The target is a bacterial DUF86 domain-containing protein.

Target sequence: MSEERILLDYLNDIFESITDIREFISGISREDFFRDKKTIKAVVKSLEVIGEAAGKIPHDVREIYSEIPWQDTIAMRNRLTHEYFGVDLDIIWQTIEEDLPPLEKTVKRMIEEKA

Starting binder, a nanobody numbered sequentially along its chain: QVQLQESGGGLVQPGGSLRLSCTASESILKLYEVGWYRQISGKERELVARIIIRDGRTDYSDSVKGRFTITRDNTKNTVYLQMNSLKRGDTAVYYCNAARVGFLEVRDIWGQGTQVTVSS

In silico complex, binder last:
Amino acid sequence: MSEERILLDYLNDIFESITDIREFISGISREDFFRDKKTIKAVVKSLEVIGEAAGKIPHDVREIYSEIPWQDTIAMRNRLTHEYFGVDLDIIWQTIEEDLPPLEKTVKRMIEEKA
Amino acid sequence: QVQLQESGGGLVQPGGSLRLSCTASESILKLYEVGWYRQISGKERELVARIIIRDGRTDYSDSVKGRFTITRDNTKNTVYLQMNSLKRGDTAVYYCNAARVGFLEVRDIWGQGTQVTVSS
């Protein structure tokens, strides 16, 4: 089905973006990250992709996989693109360490169940 | 869902001391900051003291500097407010507040408050 293929594309965008972030920060400390402007920009872009792709997941699918905090995930894009407020690097690092692993786990299961 | 439980409030004479405790239902190492706010009757809730969990940095309002000390015990998931040299103007409901970060959003979690009354 075209709709299921489109859904899988968005789920893969999320999963691949999380994997990219893990690779970008592989082997570096929080302190190293704060000093690495190139890596910060790559991480921020990947977080934006996650939020955007999450926003394209159909509402009925979101209701089935409610362990994902969909509204918070989707809102990440807006938080990153609003230069008026800025985003603290500590908050980005904590999001990477605490929020992305459980998101990755559920998204991987969603891909496996829809494939 | 983190829940906060305050304790240690009560009645004390001017010049006395109290220690407030705020215990979190989960590890405080997952929180961004923990702080104490107070609401003096007829006024807006105001910051008293806060601690940034990851680095231990503290901030105090000018009205309590030198008299109040915020500390933490990570193993008990507890933040303390030691209140010395208490004044009648410190009479208030004291609230524990924590800021939790999730998916770049900062969310406040509030305790139910504990009354501190300084009266002779």

Nothing here was tested in the lab, and every structure and effect on binding is a computed prediction.

## Mutant 1: L104R

Q: Binder L104, in CDR3, packs against target M76, L80, I91, I92 and T95, and its backbone hydrogen-bonds to T95. Is L104R predicted to bind more strongly than the parent, here the starting design?

A: No, more weakly. The mutant has no reliable pose, but this largely hydrophobic patch probably suits a long, charged side chain poorly.

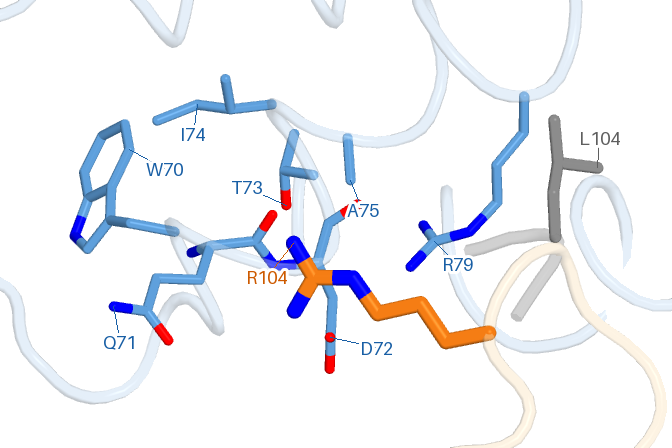
L104R overlaid on the parent's pose, with the old side chain gray, the new one orange and target residues, including D72, T73 and R79, blue. Here and below, any dashes link polar atoms that lie close in one sampled model; a bond that most other predictions lack is treated as absent in the text.

## Mutant 2: L104W

Q: L104W puts a large aromatic group in place of the same leucine, among target M76, L80, I91 and I92. Does it hurt predicted binding?

A: Yes, it does, and the binder cannot be placed with confidence. Hydrophobicity alone seems insufficient, since tryptophan may be too bulky for the space.

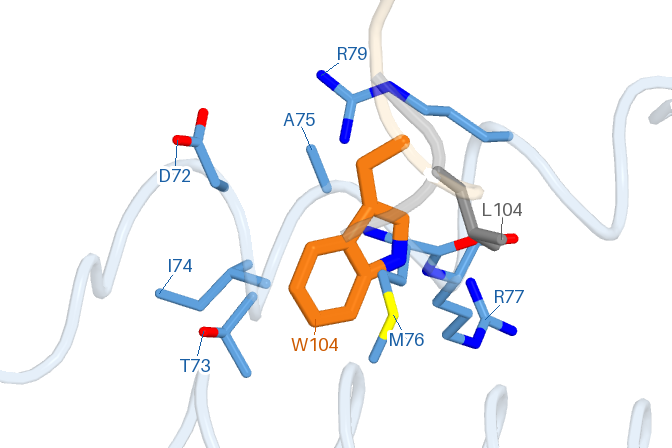
L104W overlaid on the parent's pose, with target T73, M76 and R79.

## Mutant 3: L31K/R107N

Q: Binder L31, in CDR1, grazes target Q94, while binder R107, in CDR3, forms a salt bridge with target D72. Is L31K/R107N expected to bind worse than the parent?

A: Yes, worse, and its pose is uncertain. Neutral asparagine cannot keep the salt bridge, which is a plausible cause, but the lysine may also contribute.

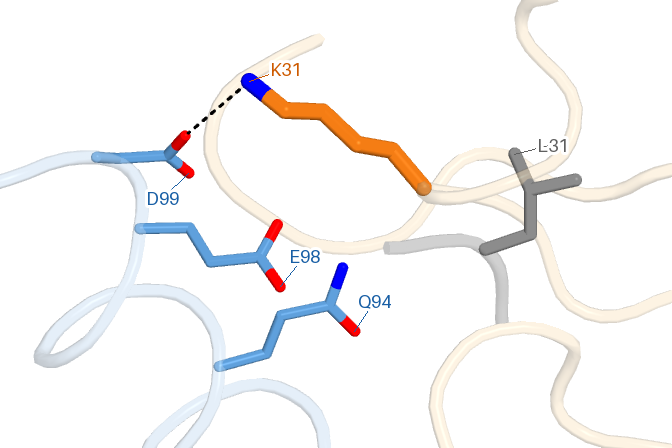
L31K with target Q94, E98 and D99.

## Mutant 4: F103I/L104Y

Q: Binder F103, in CDR3, rests against target P69, D72, T73, M76, D99 and L103, with a backbone hydrogen bond to D99. Binder L104 occupies the adjoining hydrophobic patch. If F103I/L104Y were built, would it be expected to beat the parent?

A: Probably not; it is predicted to fall short. No dependable pose emerges. Isoleucine may cover less surface than the ring, and tyrosine may crowd the leucine's site, but the effects cannot be separated.

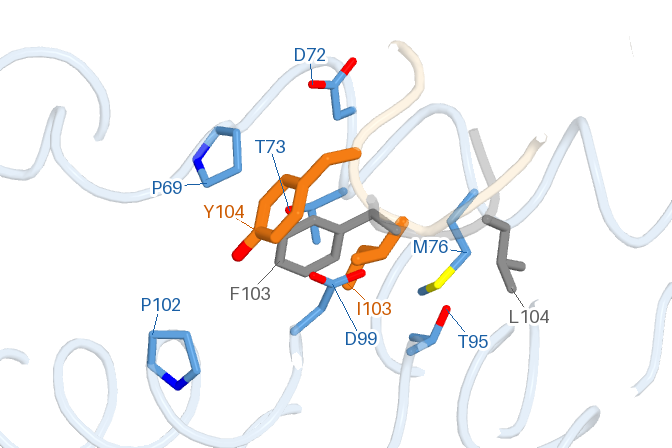
F103I/L104Y with target P69, D72, T73, M76, T95 and D99.

## Mutant 5: L29N

Q: Binder L29, in CDR1, makes no lasting contact with the target. Is L29N worth trying?

A: Probably, yes. A gain in binding is predicted, and this mutant becomes the parent. The asparagine makes no lasting contact either, but binder R54, in CDR2, gains a salt bridge with target E98. The benefit may be indirect, through a change in how the loops sit.

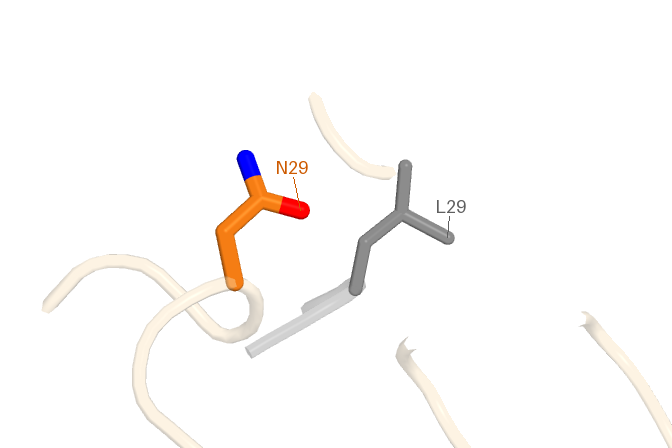
L29N, with no target residue near enough to be drawn.

## Mutant 6: Y32F

Q: Binder Y32, in CDR1, lies against target D90, I91 and Q94. Suppose Y32F is introduced. Is binding predicted to drop?

A: Yes, it is, and the placement becomes unreliable. Only a hydroxyl is removed, so that group may suit the polar surroundings of D90 and Q94, although no specific hydrogen bond explains the loss.

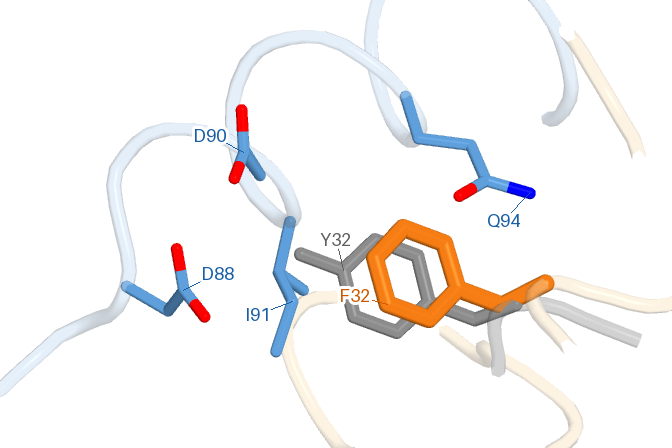
Y32F with target D88, D90, I91 and Q94.

## Mutant 7: R57Y

Q: Binder R57, in CDR2, forms a salt bridge with target D90 but also lies near the positive target R30. Is R57Y predicted to be a stronger binder than the parent?

A: No, a weaker one, with no convincing pose. Tyrosine removes both the attraction and the repulsion, and the result suggests that the attraction matters more.

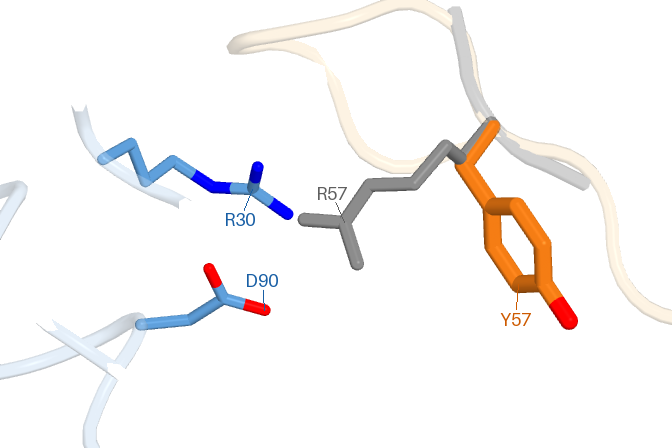
R57Y overlaid on the parent's pose, with target R30 and D90.

## Mutant 8: F103G/L104S

Q: Binder F103 and L104 together cover a broad target surface, including P69, T73, M76, L80, I91 and I92. Their backbones hydrogen-bond to target R79, T95 and D99. Does F103G/L104S hurt predicted binding?

A: Yes, severely, and no trustworthy pose remains. Glycine and serine offer little nonpolar surface, so the mutant probably loses the core of the interface. Glycine may also loosen the loop.

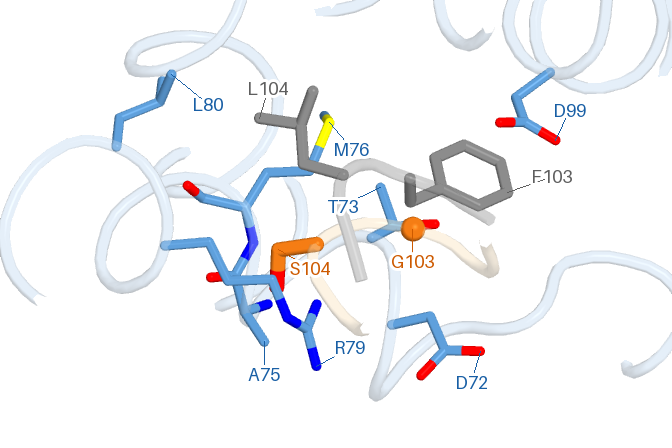
F103G/L104S overlaid on the parent's pose, with target D72, T73, M76, R79, L80 and D99.

## Mutant 9: R54K/R57T

Q: Binder R54 packs against target E97 and forms salt bridges with E97 and E98, while binder R57 pairs with target D90. Is R54K/R57T expected to bind worse than the parent?

A: Yes, worse, and its docking is uncertain. Threonine lacks the charge to pair with D90, and lysine may span two glutamates less well than arginine's broad tip. Either could be responsible.

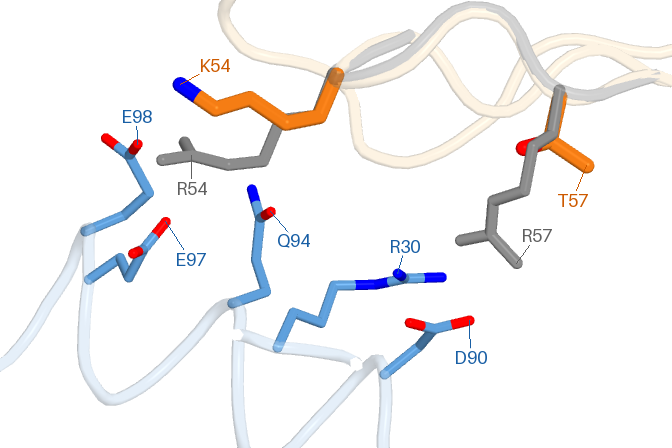
R54K/R57T overlaid on the parent's pose, with target R30, D90, E97 and E98.

## Mutant 10: V101E

Q: Binder V101, in CDR3, sits against target I91 and Q94. If V101E were built, would it be expected to beat the parent?

A: Probably not; it is predicted to fall far short. The mutant cannot be positioned reliably. Glutamate is longer than valine and would bring a charge against nonpolar I91, so both shape and chemistry may fit poorly.

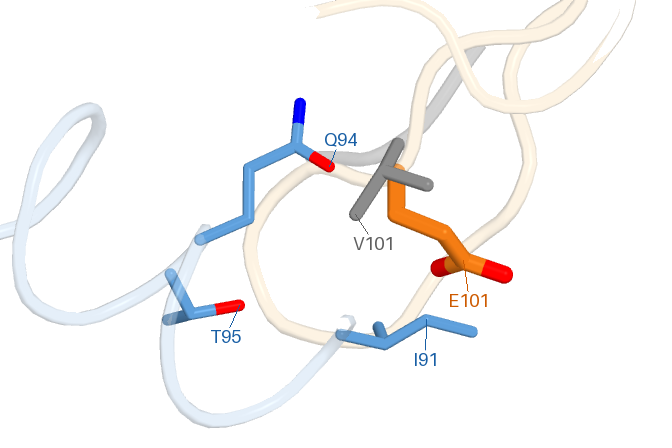
V101E with target I91, Q94 and T95.

## Mutant 11: R100K/G102V

Q: In CDR3, binder R100 has no persistent target contact, and G102 only brushes target D72 and D99. Is R100K/G102V worth trying?

A: Probably, yes. Binding is predicted to improve, and both mutations join L29N in the parent. Binder V102 now packs against target D72, while K100 has no steady contact. Valine may add surface and stiffen the loop, but neither mutation was tried alone, so the credit belongs to the pair.

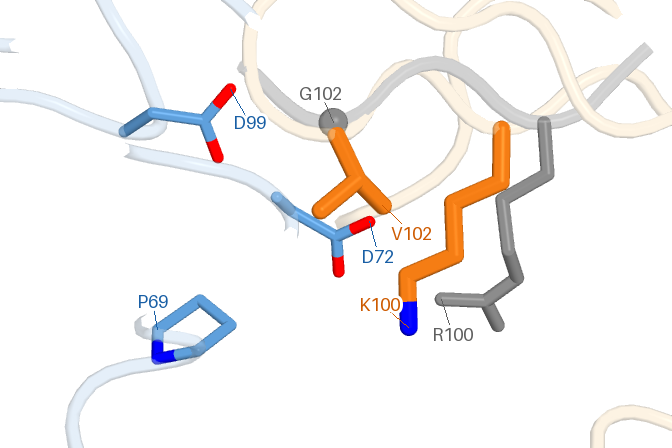
R100K/G102V with target P69, D72 and D99.

## Mutant 12: Y32N

Q: Binder Y32 still contacts target D90, I91 and Q94. Suppose Y32N is introduced. Is binding predicted to drop?

A: Yes, sharply, and the pose is left in doubt. Asparagine is polar but has no ring to lay against I91. Together with Y32F, this suggests that the site favors both the ring and its hydroxyl.

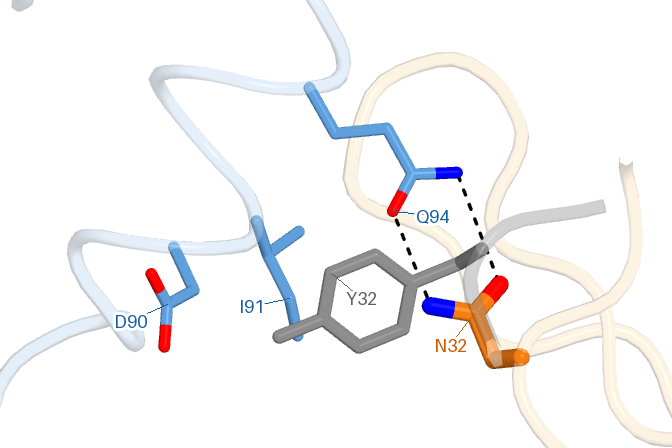
Y32N with target D90, I91 and Q94.

## Mutant 13: I52K

Q: Binder I52, in CDR2, has no consistent contact with the target. Is I52K predicted to bind more strongly than the parent?

A: Yes, more strongly, and the mutation is carried forward. The lysine just reaches target D90. Its positive charge may complement that acidic residue, though the contact is faint and no salt bridge appears.

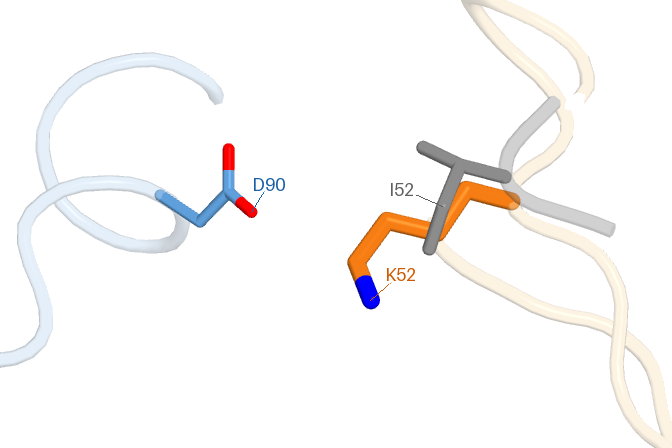
I52K with target D90.

## Mutant 14: Y32G/K52V

Q: Binder Y32 packs against target D90, I91 and Q94, and binder K52 lightly touches D90. Does Y32G/K52V hurt predicted binding?

A: Yes, greatly. G32 only skims target Q94, and V52 has no stable contact. Binder R57 loses its salt bridge with target D90. Binder R54 loses its packing on target E97 and its bridge to E98, and instead lies against the like-charged target R30. Removing both ring and charge probably lets CDR2 shift, though each mutation's share is unknown.

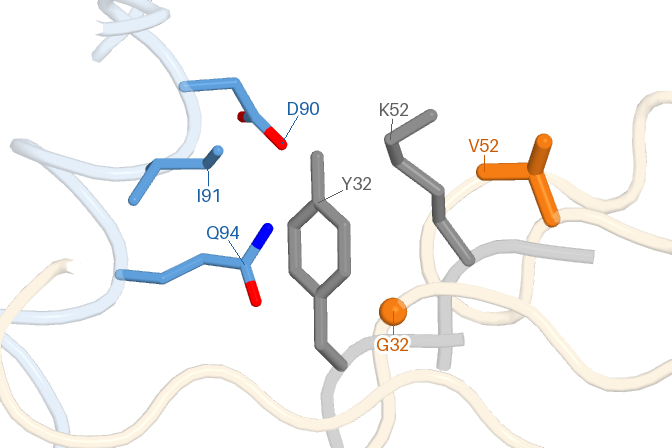
Y32G/K52V with target D90, I91 and Q94.

## Mutant 15: V101M

Q: V101M replaces the binder valine beside target I91 and Q94 with a longer nonpolar residue. Is it expected to bind worse than the parent?

A: Yes, much worse. Methionine touches the same two residues, but other CDR3 contacts change. The backbone hydrogen bond to target T95 passes from binder L104 to F103, which now also packs against T95. Binder E105 loses a salt bridge with target R79, and binder V106 leaves target I91. The extra length probably displaces the loop; with V101E, this points to a site that needs a compact residue.

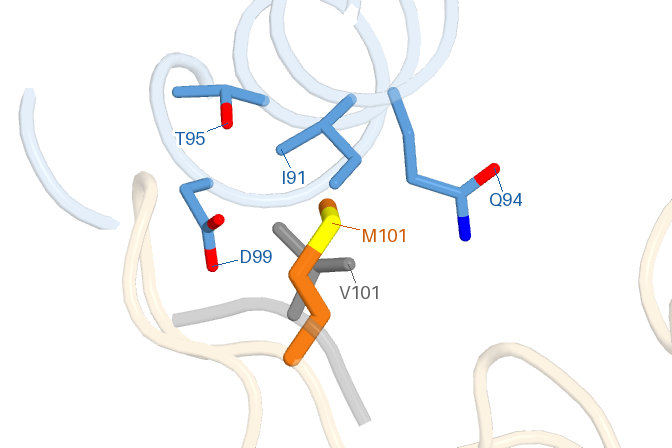
V101M with target I91, Q94, T95 and D99.

## Mutant 16: L104R

Q: In the current parent, binder L104 still nestles among target M76, L80, I91, I92 and T95. If L104R were built on this background, would it be expected to beat the parent?

A: Probably not; it is predicted to fall far behind, again without a credible pose. The gains elsewhere apparently cannot offset a charge in this hydrophobic patch.

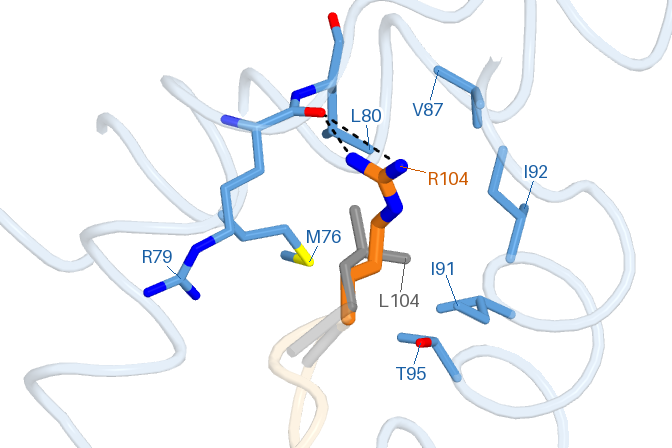
L104R with target M76, R79, L80, I91, I92 and T95.

## What this target wants

The best design is L29N/I52K/R100K/G102V. It is predicted to bind far better than the starting design, with moderate confidence in the modelled interface.

Final sequence: QVQLQESGGGLVQPGGSLRLSCTASESINKLYEVGWYRQISGKERELVARIKIRDGRTDYSDSVKGRFTITRDNTKNTVYLQMNSLKRGDTAVYYCNAAKVVFLEVRDIWGQGTQVTVSS

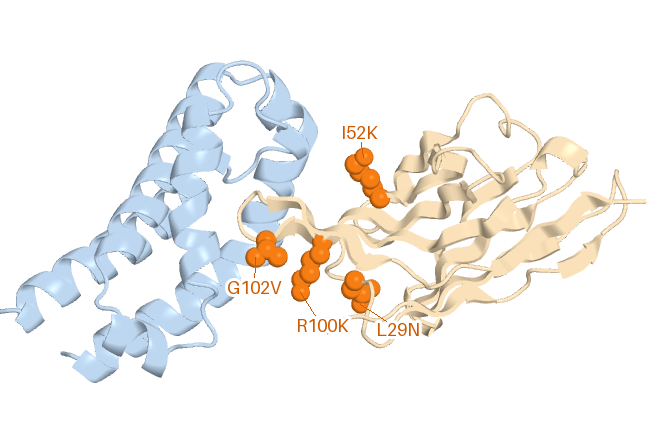
The whole final complex, with the target pale blue, the binder pale orange and side chains that differ from the start as orange spheres.

The predictions favor a nonpolar CDR3 core fitted closely to the target's helices. Leucine at binder 104 suits the patch around target M76, L80, I91 and I92, and compact valine at binder 101 suits target I91 and Q94. Binder F103 makes broad contact, though it was never changed alone. Tyrosine at binder 32 is preferred against target D90, I91 and Q94.

Around that core, the predictions favor positive side chains facing acidic ones: binder R57 and K52 near target D90, binder R54 at target E97 and E98, and binder R107 at target D72. The support for R54 and R107 comes only from double mutants. Binder E105 supplies the reverse pairing with target R79, but was never varied.

The modelled gains all come from positions that had little or no target contact: binder 29, 52 and the pair 100 and 102. The predictions argue against adding charge or bulk at 101 or 104, shrinking 103 and 104 together, replacing Y32, or giving up the salt bridges.